Interviewer: The target is a cyclic nucleotide-binding domain-containing protein from Bacillota: MHIIEIIESNKGIKKILRDCPYEILKKWEFKEYSKGQLICHQDMQYEYFYIIVKGYANISLTAENGKKYSQAIYKNGDYFGELEIFDNKPYICSIEALTDIQVIRIGRENFLKWIDKDKSFSLHIMKTFRKEINFHCIYRCR

The starting nanobody, numbered sequentially along its chain, is: DVQLQASGGGSVQAGGSLRLSCVASQNISSLSFIGWYRQVPGSQRERVALIHIDDISYAGSVEGRFTISRDNAKNSIYLQMNNLKPEDSAVYYCRAYYGGDYWGQGTQVTVSS

Designer: All structures and binding outcomes here are computer predictions, not measurements.

Interviewer: Should F33S, in the binder's CDR1, go into affinity maturation?

Designer: The starting design has no reliable pose, so F33's contacts are unknown. But no, the substitution seems to undermine predicted binding. The mutant has no clear pose either, leaving the loss unexplained.

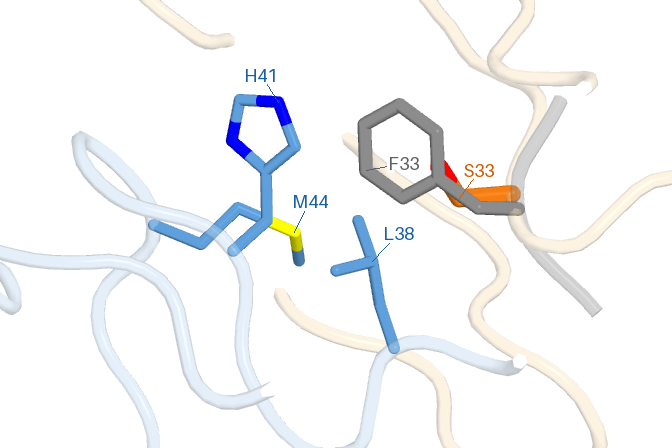
F33S near target L38, H41 and M44, with the old side chain gray, the new one orange and target residues blue. Each close-up shows one of several predicted models, with close polar atoms joined by dashes; the discussion ignores those that don't recur across predictions.

Interviewer: Should G99S, in CDR3, bind worse than the template, our best design so far?

Designer: No, it is predicted to bind about the same. Neither version settles into a pose that shows contacts, and we keep the starting design.

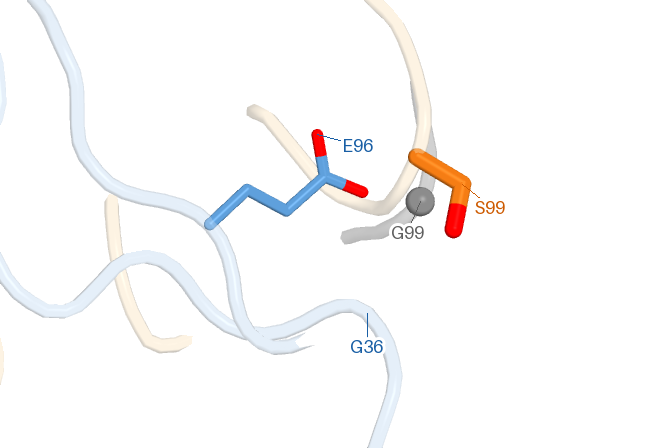
G99S with target G36 and E96.

Interviewer: Is L50Y, in CDR2, deleterious to binding?

Designer: L50's partners are likewise unknown, and the change is computed to be neutral. The tyrosine rests against target M44 without evident benefit, so it isn't carried forward.

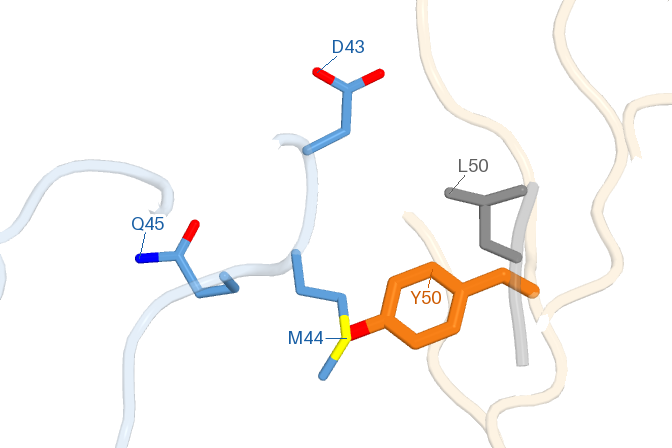
L50Y with target D43, M44 and Q45.

Interviewer: Back at binder position 33, is F33L a neutral change?

Designer: No, it's predicted to be detrimental, again with no pose to interpret. Since both serine and leucine fall short, phenylalanine's size or flat ring may matter. F33 stays.

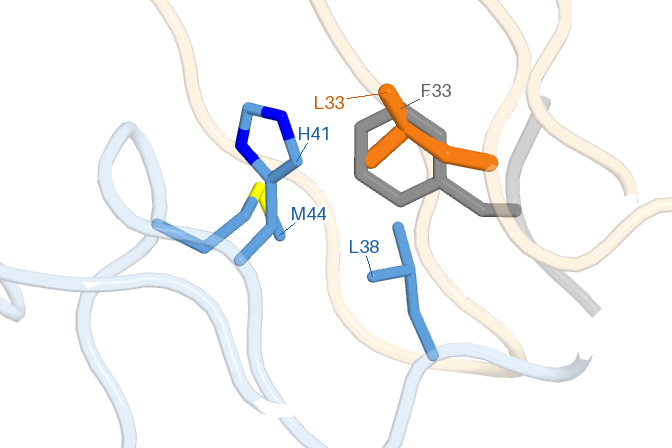
F33L with target L38, H41 and M44.

Interviewer: H52N replaces a CDR2 histidine whose contacts are also unknown. Is binding preserved, improved or reduced?

Designer: Improved, in the prediction, and this becomes the template. There is now a defined pose, with N52 hydrogen-bonding to target Y46 and the backbone of L38 and I39, while packing against L38 and M44. A compact amide can both donate and accept hydrogen bonds, and probably fits here better than histidine's ring.

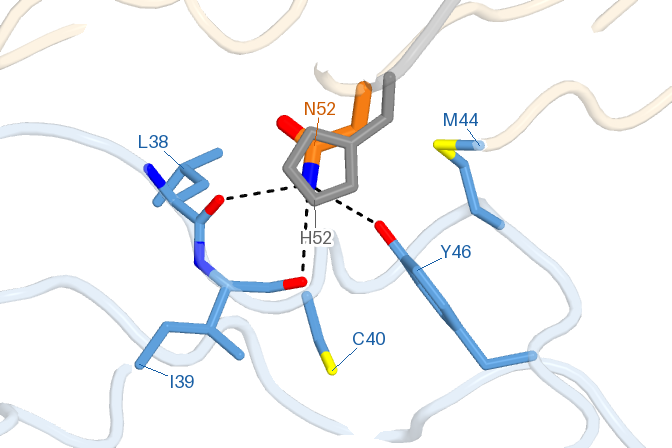
H52N with target L38, I39, M44 and Y46.

Interviewer: Do S32D, F33Y and I56Q together leave affinity intact?

Designer: In the template, S32 lies against target Q37 and hydrogen-bonds to L38's backbone. Binder F33 nestles among target L38, H41 and M44, and binder I56 only grazes M44. With these substitutions, predicted affinity drops sharply, so we discard them. No dependable pose remains. Aspartate may make a poor partner for that backbone, but the three effects can't be separated.

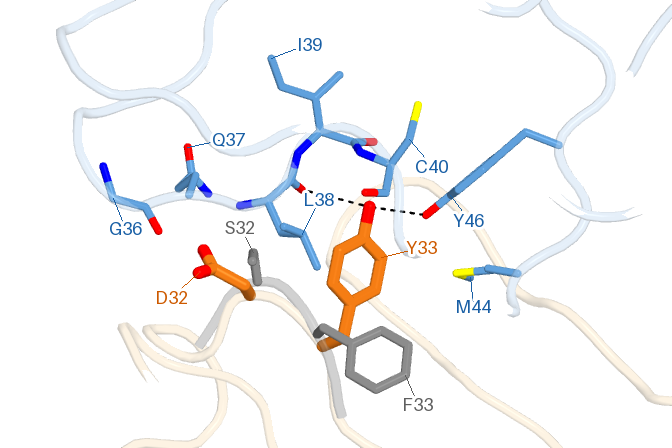
F33Y and S32D with target residues including Q37, L38 and M44.

Interviewer: Should I53G, S57N and Y97F go forward as a set?

Designer: Binder I53 contacts target Y33 and Q37, and binder S57 contacts target M44. Binder Y97 packs against target L38 and E96 and hydrogen-bonds to K68 and E96. The set seems to undermine modelled binding badly, so no. The pose becomes uncertain. Phenylalanine lacks tyrosine's hydrogen-bonding hydroxyl, a plausible cause, though this mutant doesn't isolate it.

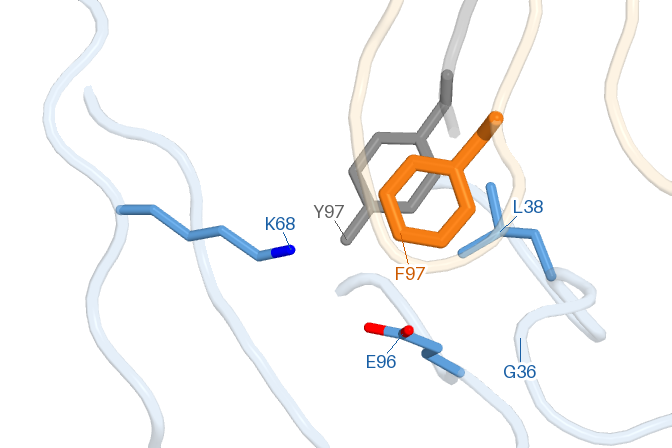
Y97F with target L38, K68 and E96.

Interviewer: N52V, I53M and R95S alter the binder's N52 network, I53's packing and R95's salt bridge to target D43. Should this mutant bind worse than the template?

Designer: Yes, it is predicted to bind far worse, with no trustworthy pose, and is dropped. Valine cannot make the amide's hydrogen bonds and serine cannot replace arginine's charge. Either could hurt, and methionine's share is unknown.

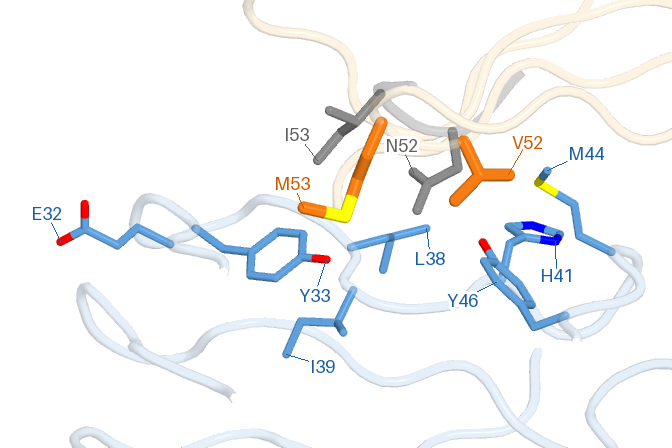
N52V and I53M laid onto the earlier design's pose, with target Y33, L38, I39, M44 and Y46.

Interviewer: Binder Y98 has no lasting contact with the target. Is Y98R deleterious?

Designer: No, it is predicted to be neutral. Arginine finds no steady partner either, which probably explains the indifference. The template is unchanged.

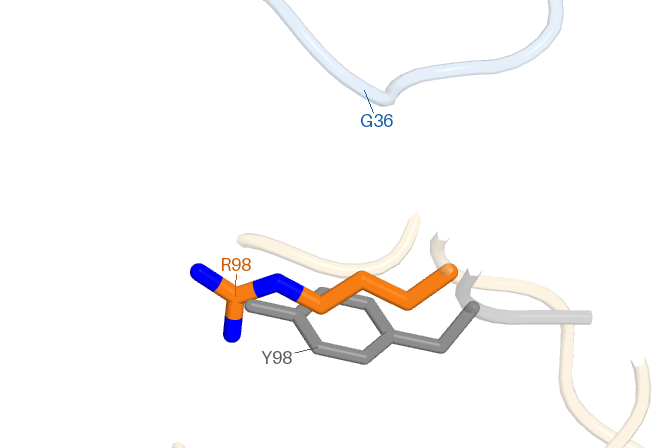
Y98R with target G36.

Interviewer: Is I53F alone neutral, where the isoleucine leans on target Y33 and Q37?

Designer: No, it's computed to be strongly detrimental, and we leave it behind. The binder can no longer be placed reliably. Perhaps the larger, rigid ring has too little room beside those residues.

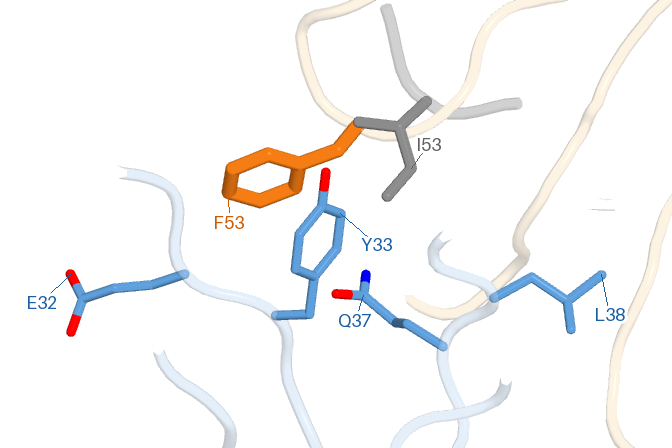
I53F with target E32, Y33, Q37 and L38.

Interviewer: Take Y98R, G99S and G100S in CDR3. G99 just brushes target E96, and its neighbors have no steady contacts. Is binding preserved, improved or reduced?

Designer: Predicted binding is improved, and all three join the template. R98 now packs against target G36 and Q37 and hydrogen-bonds to K35's backbone. Binder S99 forms a backbone-to-backbone hydrogen bond with target G36. S100 stays unengaged, and binder S32 loses its bond to target L38. Since Y98R alone is neutral, replacing the flexible glycines may shape the loop so that arginine can reach the target.

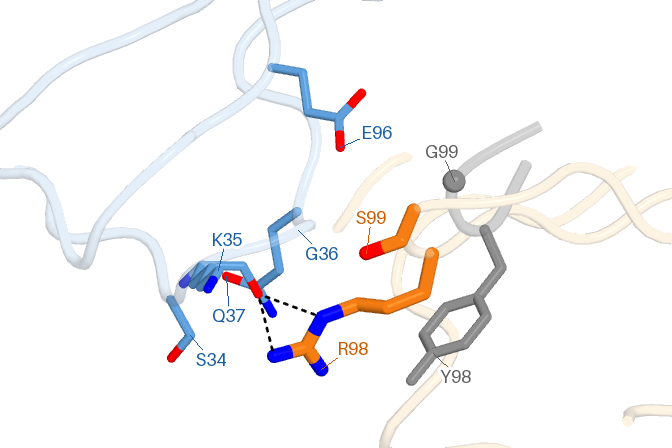
Y98R and G99S with target K35, G36, Q37 and E96.

Interviewer: Do L31F, S32N and I53G leave affinity intact? Binder L31 has no stable contact, S32 touches target Q37, and I53 now touches target Y33.

Designer: Predicted affinity actually increases, making this the template. N32 keeps the Q37 packing and restores the hydrogen bond to target L38's backbone, while binder S30's backbone gains one to target Q37. Neither F31 nor G53 makes steady contact. Asparagine's longer reach may help, although no substitution is isolated. I53G also appears in the earlier set with S57N and Y97F, so it is tolerated in at least some company.

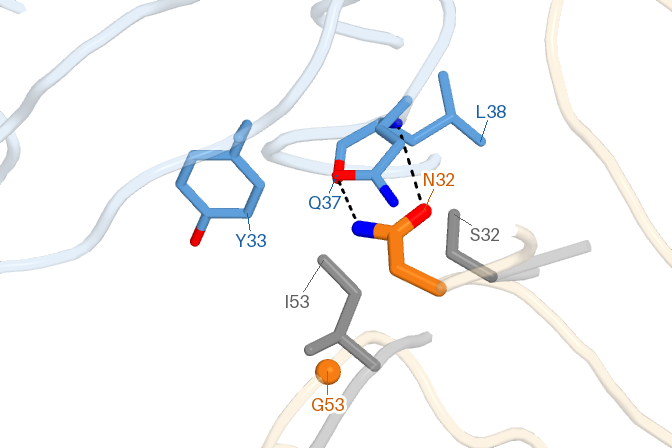
S32N and I53G with target Y33, Q37 and L38.

Interviewer: Binder D55 sits against target Y46 and forms a salt bridge with target R105. Should D55F go into affinity maturation?

Designer: No, it seems to undermine predicted binding severely, and no convincing pose survives. Phenylalanine removes the negative charge facing R105 and adds hydrophobic bulk, either of which could be responsible.

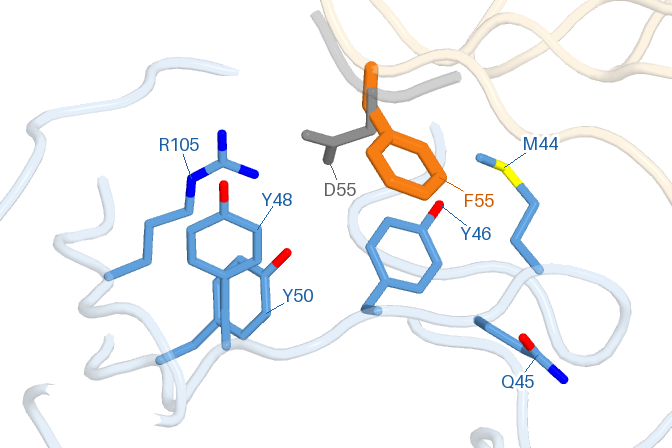
D55F laid onto the earlier design's pose, with target residues including Y46, Y48 and R105.

Interviewer: Should the mutant with D54E, R95S and Y97I bind worse than the template?

Designer: Binder D54 and R95 form salt bridges with target K31 and D43 respectively, and Y97 engages target L38, K68 and E96. Yes, it is expected to bind far worse, so the template stands. Its pose is unresolved. Glutamate keeps the charge but adds length, serine loses the charge, and isoleucine loses both ring and hydroxyl. Any of these could contribute.

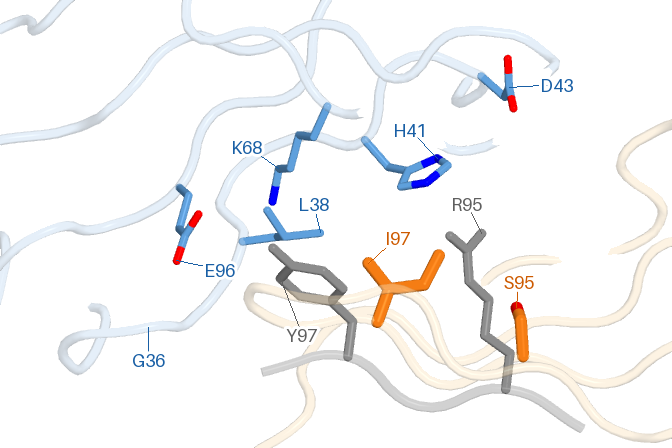
Y97I and R95S with target L38, D43, K68 and E96.

Interviewer: Are F33Y, I51R and D55N deleterious together? F33 still meets target L38, H41 and M44, I51 skims target M44, and D55 contacts target Y46 and R105.

Designer: Yes, they are predicted to be deleterious, and none is kept. Binder Y33 retains its L38 and H41 packing and adds a hydrogen bond to H41, but loses M44. R51 still only skims M44, and N55 keeps Y46 but forfeits the salt bridge. Elsewhere, binder N52 gains packing with target Y46, and R98 loses it with target Q37. The missing charge pair and M44 contact are plausible causes, neither tested alone.

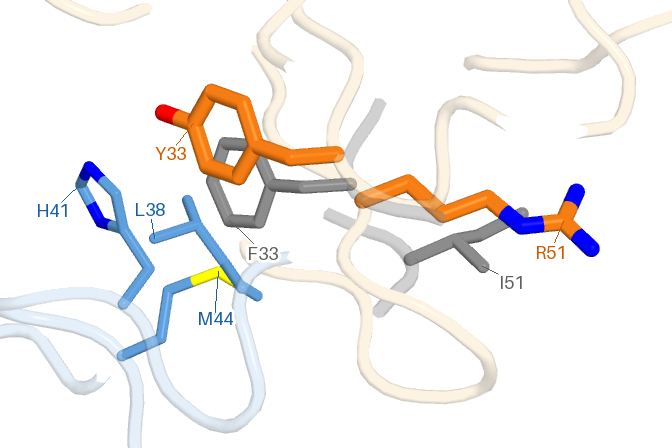
F33Y and I51R with target L38, H41 and M44.

Interviewer: Binder S57 rests on target M44. Does S57N alone leave affinity intact?

Designer: Computed affinity actually increases, and we keep it. N57 holds the M44 contact and adds a hydrogen bond to target Q45's backbone, probably because its amide reaches farther than serine's hydroxyl. With S57N and I53G both now accepted, Y97F is the main suspect in their earlier combination, although the template has since changed.

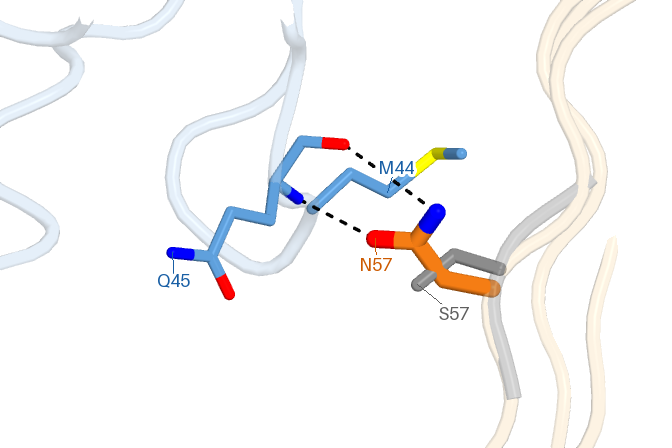
S57N with target M44 and Q45.

Interviewer: Which design is best overall?

Designer: The one carrying L31F, S32N, H52N, I53G, S57N, Y98R, G99S and G100S. It is predicted to bind far better than the start, with moderate confidence in the modelled interface. Its sequence is: DVQLQASGGGSVQAGGSLRLSCVASQNISSFNFIGWYRQVPGSQRERVALINGDDINYAGSVEGRFTISRDNAKNSIYLQMNNLKPEDSAVYYCRAYRSSDYWGQGTQVTVSS

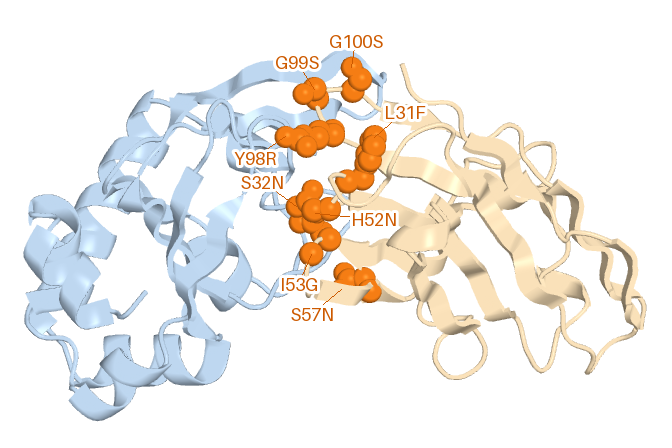
The whole final complex, with the target pale blue, the binder pale orange and side chains that differ from the start as orange spheres.

Interviewer: So what does this target want from a binder?

Designer: The predictions favor hydrogen bonds to the backbone of the target's loop between K35 and Q45. Asparagine suits binder positions 52 and 57, each supported by a single substitution. N32, R98 and the backbone of S99 make similar bonds, though their support comes from combinations.

Around these, they favor binder F33 against target L38, H41 and M44, and binder Y97, hydroxyl included, against target L38 and E96. They also favor matched charges, with binder D54, D55 and R95 facing target K31, R105 and D43 respectively. That D43 also meets binder Y37 and L50.

In the binder, they disfavor shrinking F33 to serine or leucine and placing phenylalanine at 53 or 55. Every mutant that replaces N52, D54, R95 or Y97 also fares far worse in the predictions, always alongside other substitutions, so those residues are safest left in place.